# Side-chain swaps in a nanobody against an EthD family reductase

The target is a bacterial EthD family reductase.

Target sequence: MASLSVVYPRSPGATFDYDYYRTKHMPLVGQRWGDAGLTGGEALLGKFGPDGSQAPYFAIGIIHFDTSDSLRAALDGEHASEVIGDIRNFTDVQPIIQINERFVPEI

Starting nanobody, numbered sequentially along the chain: EVQLVESGGGLVQPGGSLRLSCVGSGRTGHIWEMGWYRQAPGQEPEFLARISGNGRTNYADSVKGRFTISRDLAKSTVYLQMDYLKPEDTAVYYCNAKLVLSPEDAWGQGTQVTVSS

The two are predicted to dock like this:
Amino acid sequence: MASLSVVYPRSPGATFDYDYYRTKHMPLVGQRWGDAGLTGGEALLGKFGPDGSQAPYFAIGIIHFDTSDSLRAALDGEHASEVIGDIRNFTDVQPIIQINERFVPEI
Amino acid sequence: EVQLVESGGGLVQPGGSLRLSCVGSGRTGHIWEMGWYRQAPGQEPEFLARISGNGRTNYADSVKGRFTISRDLAKSTVYLQMDYLKPEDTAVYYCNAKLVLSPEDAWGQGTQVTVSS
């Protein structure tokens, strides 16, 4: 089980369009990678730090795949440029992207 | 993979103008930002201009008002219009791209600009 994490760091003057992200970008991910072994996803929308200070990240997107091979194939596939290229439509921050092994604890 | 190829360099008289082009190919949807640098022999590369994914531009103070960066998204191409050129602008000019999926930038091979009488 593998996951792609996409982190959008907040910086002074930067913007993030939460409505576009929620209603356009995340559905696009599902539409384009749904047949590529996509098993789910979630987004963590930044609210504030534990002390009430400004959240350091606008959002953290997490996209799950059944295997590392299907995740890699999605990133190397015909839809990757469209999905990743869509990021400029909702934010002017460069995302931080990493491939992860997924661990789901029993709790 | 992203490849960048510059063109438009050459010899020009002081006060003249040149327009540089940089064409991207390969996985160009992964380009986050494009820009221009220059390097004279024995010096560190100097940042000149960049255009971010949302079209916002930034310029080095040394070229502000004389150089203009622009792009054609359909052609994955960025341009540098250089006006009022001075002998001090003589350098190799490089196109640069920051990539979403890679920590290393893409760089072109460079194009020579020479400003001389």

All structures and binding outcomes described here are computed predictions, and none comes from a laboratory measurement.

## 1. R56E

The R56E mutant, altered in the nanobody's CDR2, is predicted to bind worse than the starting design. R56 forms a salt bridge with D92 in a target loop, whereas with E56 the model cannot place the nanobody reliably. The swap replaces a positive charge with a negative one near an aspartate, so an attraction probably becomes a repulsion. The starting design remains the incumbent, the best design so far.

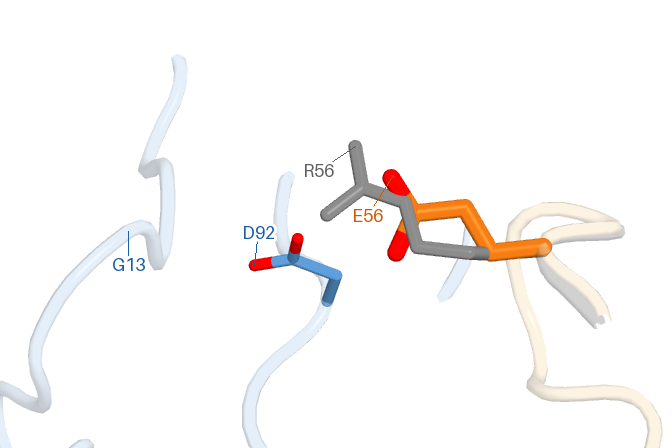
R56E, overlaid on the earlier design's pose near target G13 and D92, with the old side chain in gray, the new one in orange and target residues in blue. The close-ups each come from a single predicted structure, whose polar contacts are dashed; the text goes by what most predictions agree on, which may be fewer bonds.

## 2. R27Y

R27Y, in CDR1, underperforms the incumbent in silico. The nanobody's R27 lies against target D76 and hydrogen-bonds to its backbone. No dependable binding geometry emerges for the mutant. Arginine offers a flexible, positively charged donor beside an acidic residue, a combination that the rigid, neutral tyrosine presumably cannot replace. R27 stays.

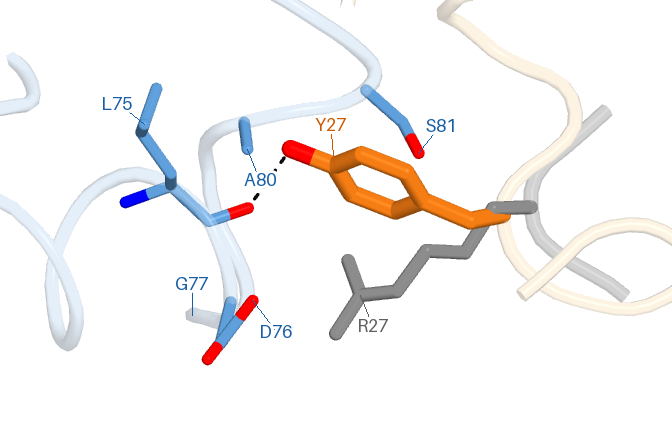
R27Y beside target L75, D76, G77, A80 and S81.

## 3. L101Y

With L101Y in CDR3, predicted binding is reduced. The nanobody's L101 rests on two target isoleucines, I84 in a helix and I97 in a strand, while the mutant's placement is uncertain. Leucine suits such an aliphatic surface, and tyrosine may be too long or too polar at its tip for the space. The incumbent keeps L101.

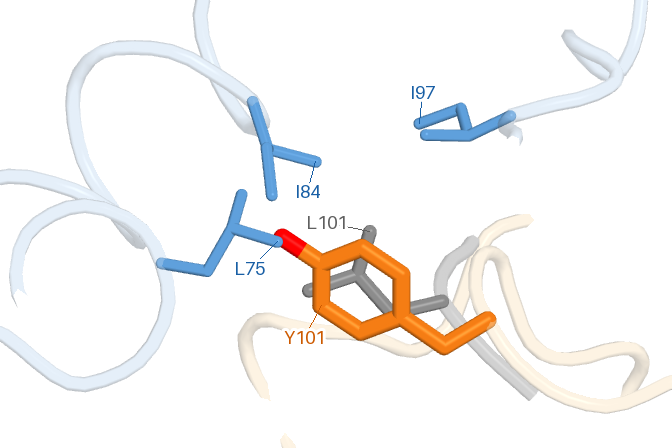
L101Y near target L75, I84 and I97.

## 4. H30F

The CDR1 swap H30F is predicted to improve binding. H30 contacts S81 and I84 on the target helix, and F30 retains both while also reaching A80. Elsewhere in the nanobody, the G29 backbone gains a hydrogen bond to target S81, and L101 loses contact with target I84.

Phenylalanine keeps a flat ring but lacks histidine's polar nitrogens, which plausibly makes it a better match for the alanine and isoleucine. This mutant becomes the incumbent.

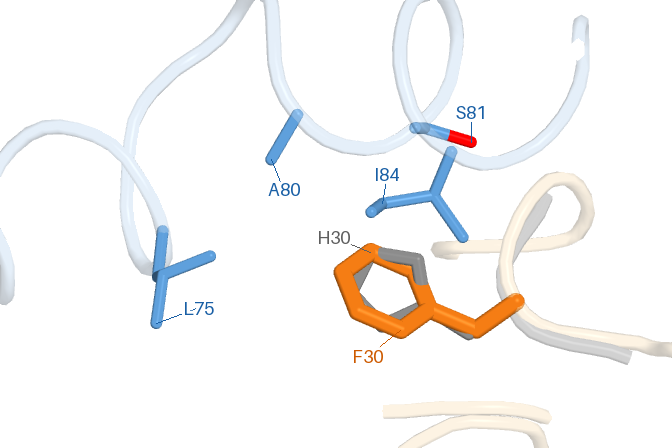
H30F with target L75, A80, S81 and I84.

## 5. K98R

K98R, in CDR3, leaves predicted binding essentially unchanged. The nanobody's K98 has no consistent partner on the target, whereas R98 hydrogen-bonds to Q94 in the target loop. The new bond brings no clear gain, perhaps because holding a long, charged side chain in place costs about as much as the bond returns. The swap is not carried forward.

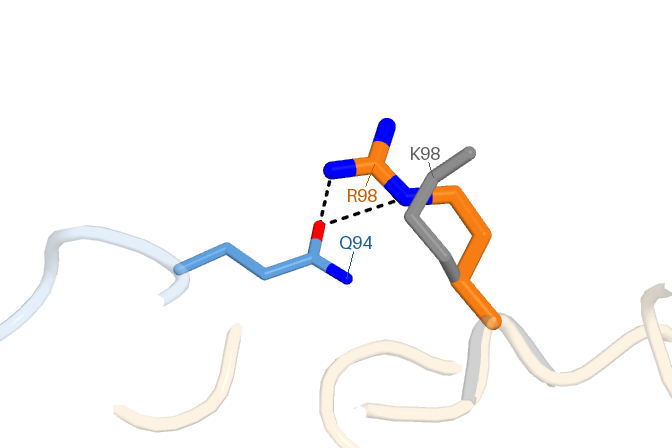
K98R and target Q94.

## 6. G53K

By the model, the CDR2 mutant G53K is far less likely to bind. The nanobody's G53 only grazes target R88, and lysine here leaves the complex without a well-defined arrangement. The swap adds both bulk and a positive charge next to an arginine, so crowding, repulsion or lost backbone freedom could each be responsible. G53 is retained.

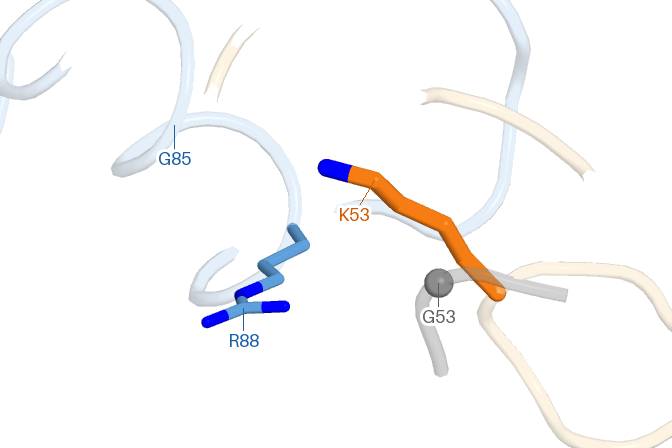
G53K near target G85 and R88.

## 7. K98N

K98N outperforms the incumbent in silico. Where the nanobody's lysine makes no lasting contact, N98 forms a hydrogen bond with target Q94.

R98 reaches the same partner without benefit, so the bond alone does not explain the difference. A short, neutral amide may make it more cheaply, with less flexibility to give up and no charge to draw out of water. The new incumbent carries H30F/K98N.

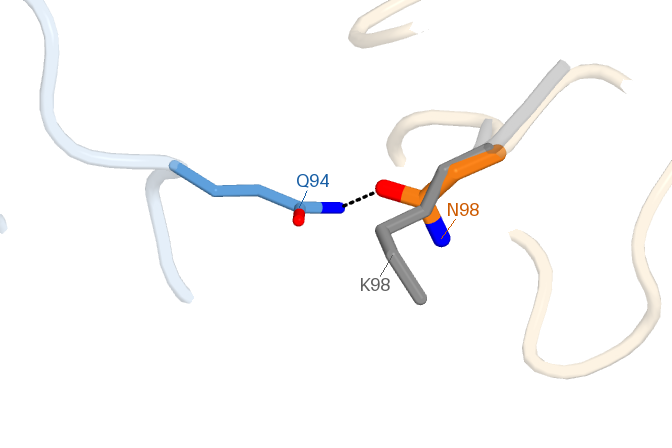
K98N and target Q94.

## 8. F30Y

F30Y ranks far lower than the incumbent. Y30 keeps the CDR1 ring against target A80, S81 and I84 and adds a hydrogen bond to the backbone of target L75. The nanobody's W32 also gains contact with target T91, while its R27 loses a hydrogen bond to the backbone of target G77.

These contacts do not readily account for so large a drop. Possibly the hydroxyl is costly to bury, or shifts CDR1 as it finds its partner. F30 stays.

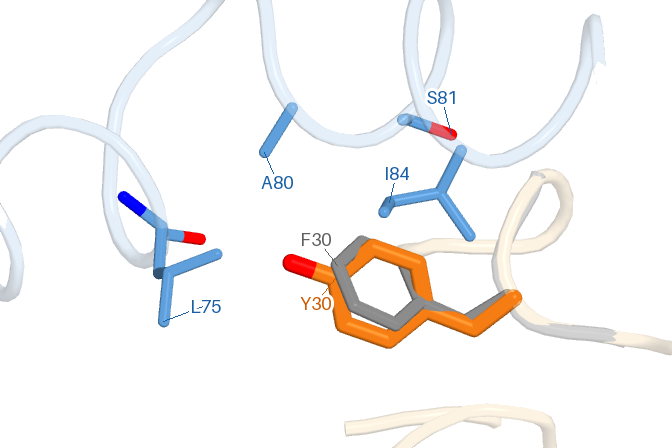
F30Y with target L75, A80, S81 and I84.

## 9. G29H

Predicted binding falls sharply with G29H in CDR1. In the incumbent, the G29 backbone hydrogen-bonds to target S81 and R88 and to the backbone of target G85. The model finds no convincing way to dock the histidine mutant. Having no side chain probably lets glycine bring the loop close to the helix, an approach that a ring would obstruct. The swap is discarded.

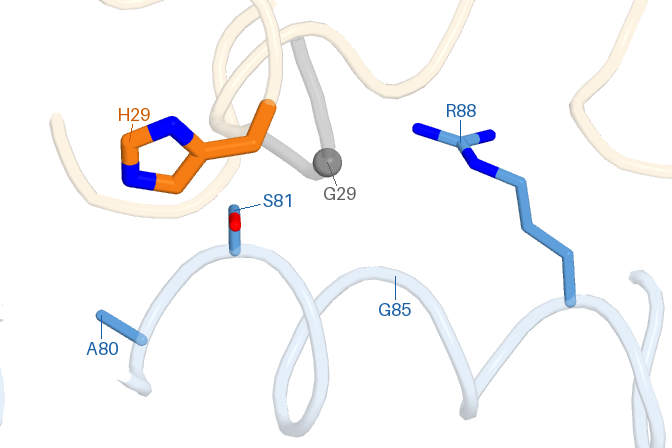
G29H near target A80, S81, G85 and R88.

## 10. F30W

The F30W mutant is predicted to bind much worse. The nanobody's F30 fits against target A80, S81 and I84, but with W30 the position of the nanobody becomes doubtful. Together with the tyrosine result, this suggests a site with little tolerance for anything larger than a plain phenyl ring. The incumbent is unchanged.

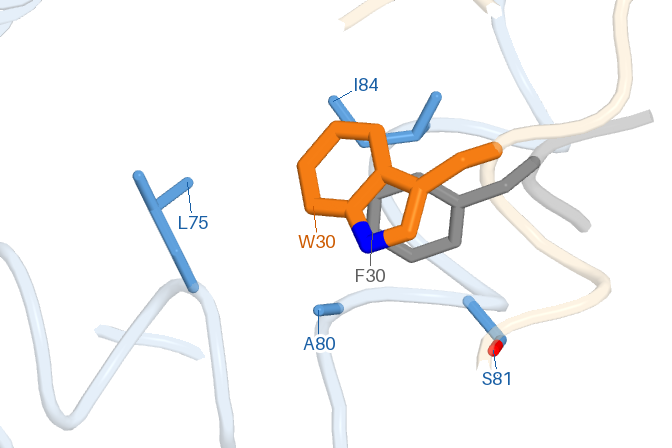
F30W with target L75, A80, S81 and I84.

## 11. N54Q

N54Q, in CDR2, makes the nanobody more likely to bind, according to the model. N54 touches target D92 and hydrogen-bonds to it. Q54 instead bonds to the backbone of target R88 and lies along both T91 and D92.

Glutamine carries the same amide on a chain one methylene longer. That extra reach seems to let it meet the end of the helix while covering more of the adjoining loop. The incumbent is now H30F/N54Q/K98N.

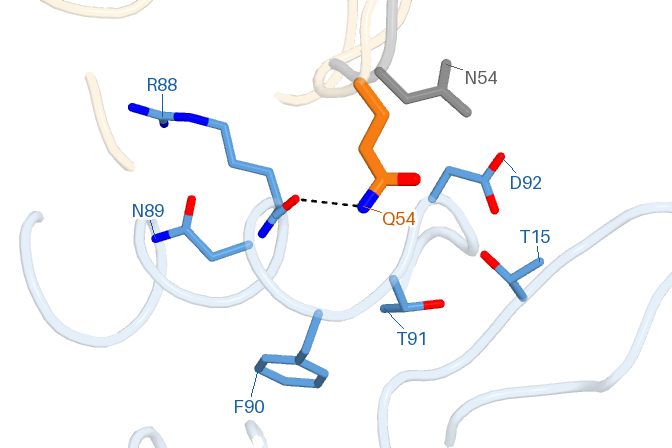
N54Q with target T15, R88, N89, F90, T91 and D92.

## 12. R56Q

R56Q ranks lower than the incumbent. In this background the nanobody's R56 makes only a glancing contact with target D92, and Q56 does the same. Nearby in CDR2, Q54 exchanges its close contact with target T91 for a hydrogen bond to that residue's backbone.

The direct contacts at position 56 do not explain the loss. Since glutamate also underperforms here, a positive charge near D92 may help even without a steady salt bridge. R56 is kept.

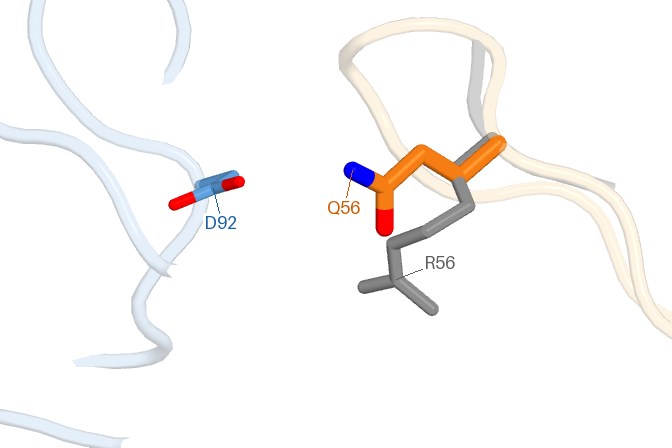
R56Q and target D92.

## 13. W32Y

The model predicts weaker binding for W32Y in CDR1. W32 spreads across target I87, D92, V93, Q94 and P95, whereas Y32 touches only Q94, to which it also hydrogen-bonds. The nanobody's N98 loses its own bond to Q94, and the backbone of its Q54 gains one to target D92.

The broad indole ring apparently covers a surface that tyrosine cannot, and the new polar contacts do not compensate. The incumbent retains W32.

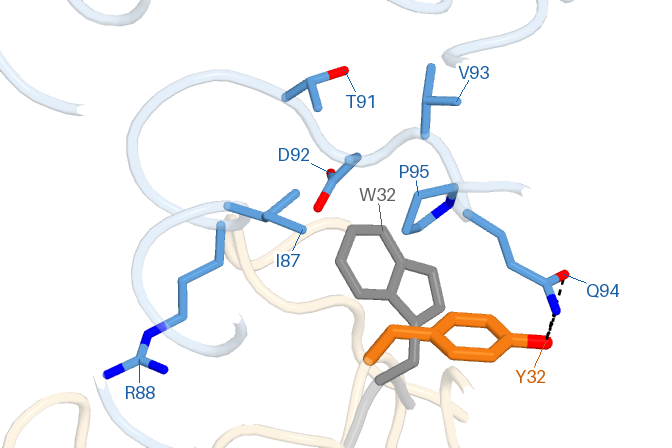
W32Y with target I87, R88, T91, D92, V93, Q94 and P95.

## 14. F30Y

F30Y, now made in the incumbent that carries Q54, underperforms in silico. As before, the nanobody's Y30 preserves the contacts with target A80, S81 and I84 and hydrogen-bonds to the backbone of target L75. The penalty is smaller this time, but its direction holds in both backgrounds. An added hydrogen bond need not repay the likely cost of fitting a hydroxyl into a snug site. F30 remains.

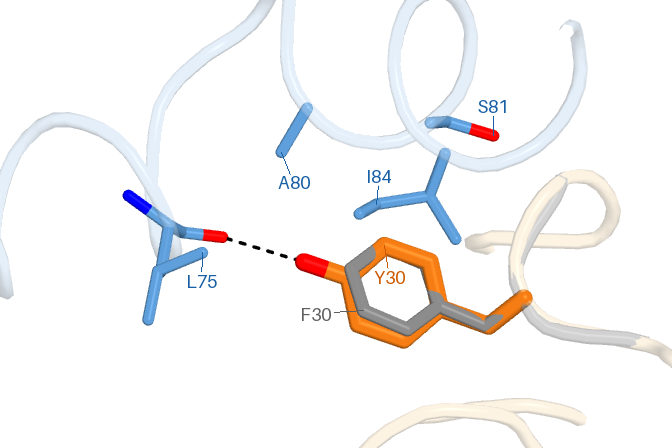
F30Y beside target L75, A80, S81 and I84.

## 15. F30N

Predicted binding is reduced by F30N. In place of the ring's contacts with target A80, S81 and I84, N30 merely brushes I84. Other nanobody residues adjust: the L99 backbone bonds to target Q94, L101 regains contact with target I84, and Q54 trades its close contact with target T91 for a bond to the T91 backbone.

Asparagine is probably too small and polar to cover this face of the helix, and the gains elsewhere do not offset that. The incumbent stands.

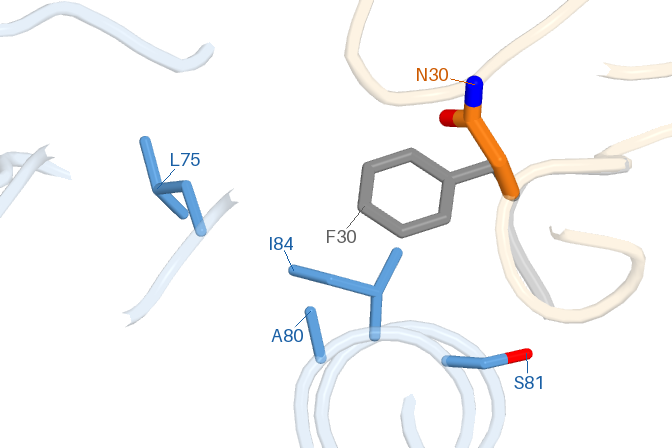
F30N with target L75, A80, S81 and I84.

## 16. G29Y

G29Y is predicted to bind far worse than the incumbent. The nanobody's G29 backbone hydrogen-bonds to target S81 and to the backbone of target G85, while the tyrosine mutant yields no trustworthy complex. As with histidine, the likely difficulty is a bulky side chain where the two backbones meet, though the loop may also need a conformation that favors glycine. G29 is preserved.

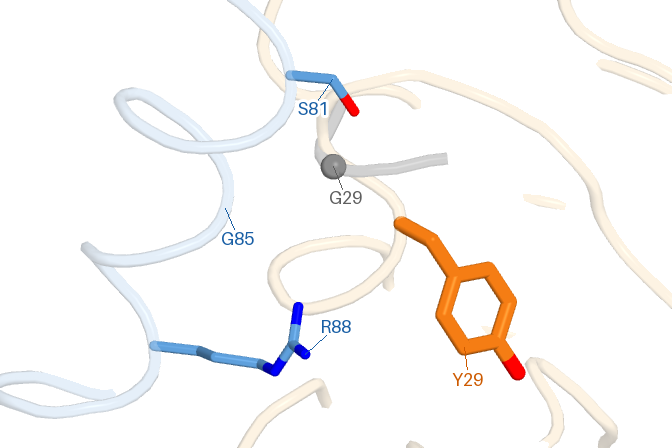
G29Y, overlaid on the earlier design's pose near target S81, G85 and R88.

## 17. R27H

The CDR1 mutant R27H ranks lower. In the incumbent, R27 lies against target D76 and hydrogen-bonds to the backbone of target L75, whereas H27 only skims L75, D76, G77 and S81. The nanobody's Q54 swaps its close contact with target T91 for a bond to that residue's backbone, and the L99 backbone gains a bond to target Q94.

Like tyrosine, histidine lacks arginine's flexible reach and dependable positive charge, which may explain why neither substitutes for it. R27 is kept.

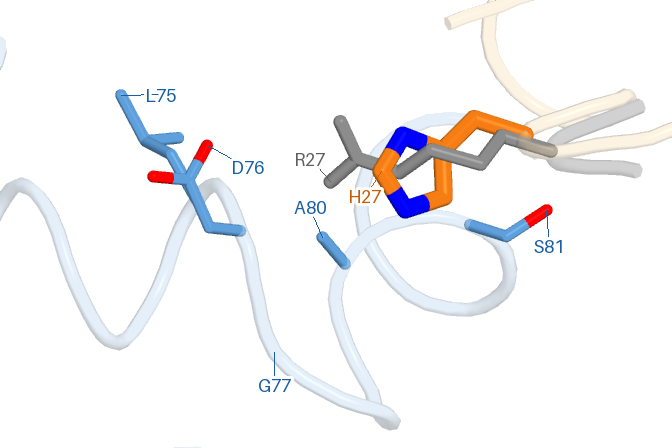
R27H beside target L75, D76, G77, A80 and S81.

## The final design

The best design overall is H30F/N54Q/K98N. It is predicted to bind far better than the starting nanobody, with moderate confidence in the modelled interface.

Final sequence: EVQLVESGGGLVQPGGSLRLSCVGSGRTGFIWEMGWYRQAPGQEPEFLARISGQGRTNYADSVKGRFTISRDLAKSTVYLQMDYLKPEDTAVYYCNANLVLSPEDAWGQGTQVTVSS

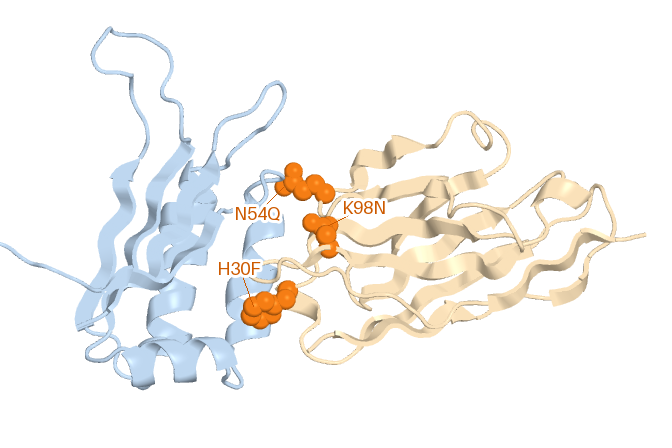
The whole final complex, with the target in pale blue, the nanobody in pale orange and the side chains that differ from the start as orange spheres.

## What the target wants from a binder

Along the target helix, the predictions favor a close, well-sized fit from CDR1. Nanobody position 29 does best as glycine, with its backbone against target S81 and G85. Position 30 prefers phenylalanine over target A80, S81 and I84, ahead of both more polar and larger residues. Position 27 favors a long, positive arginine beside target D76.

Around the target loop from T91 to P95, the model favors a broad tryptophan at nanobody position 32, flanked by neutral amides of suitable length. These are glutamine at 54, reaching the backbone of target R88, and asparagine at 98, bonding to target Q94. Arginine at 56 is preferred near target D92. In CDR3, the aliphatic V100 and L101 together cover target I84 and I97, although position 100 is untested.

The predictions argue against rings at nanobody positions 27 and 29, lysine at 53, tyrosine at 32 or 101, and removal or reversal of the charge at 56. They also caution against judging a swap by a new hydrogen bond alone: R98, Y30 and Y32 each make one without improving predicted binding.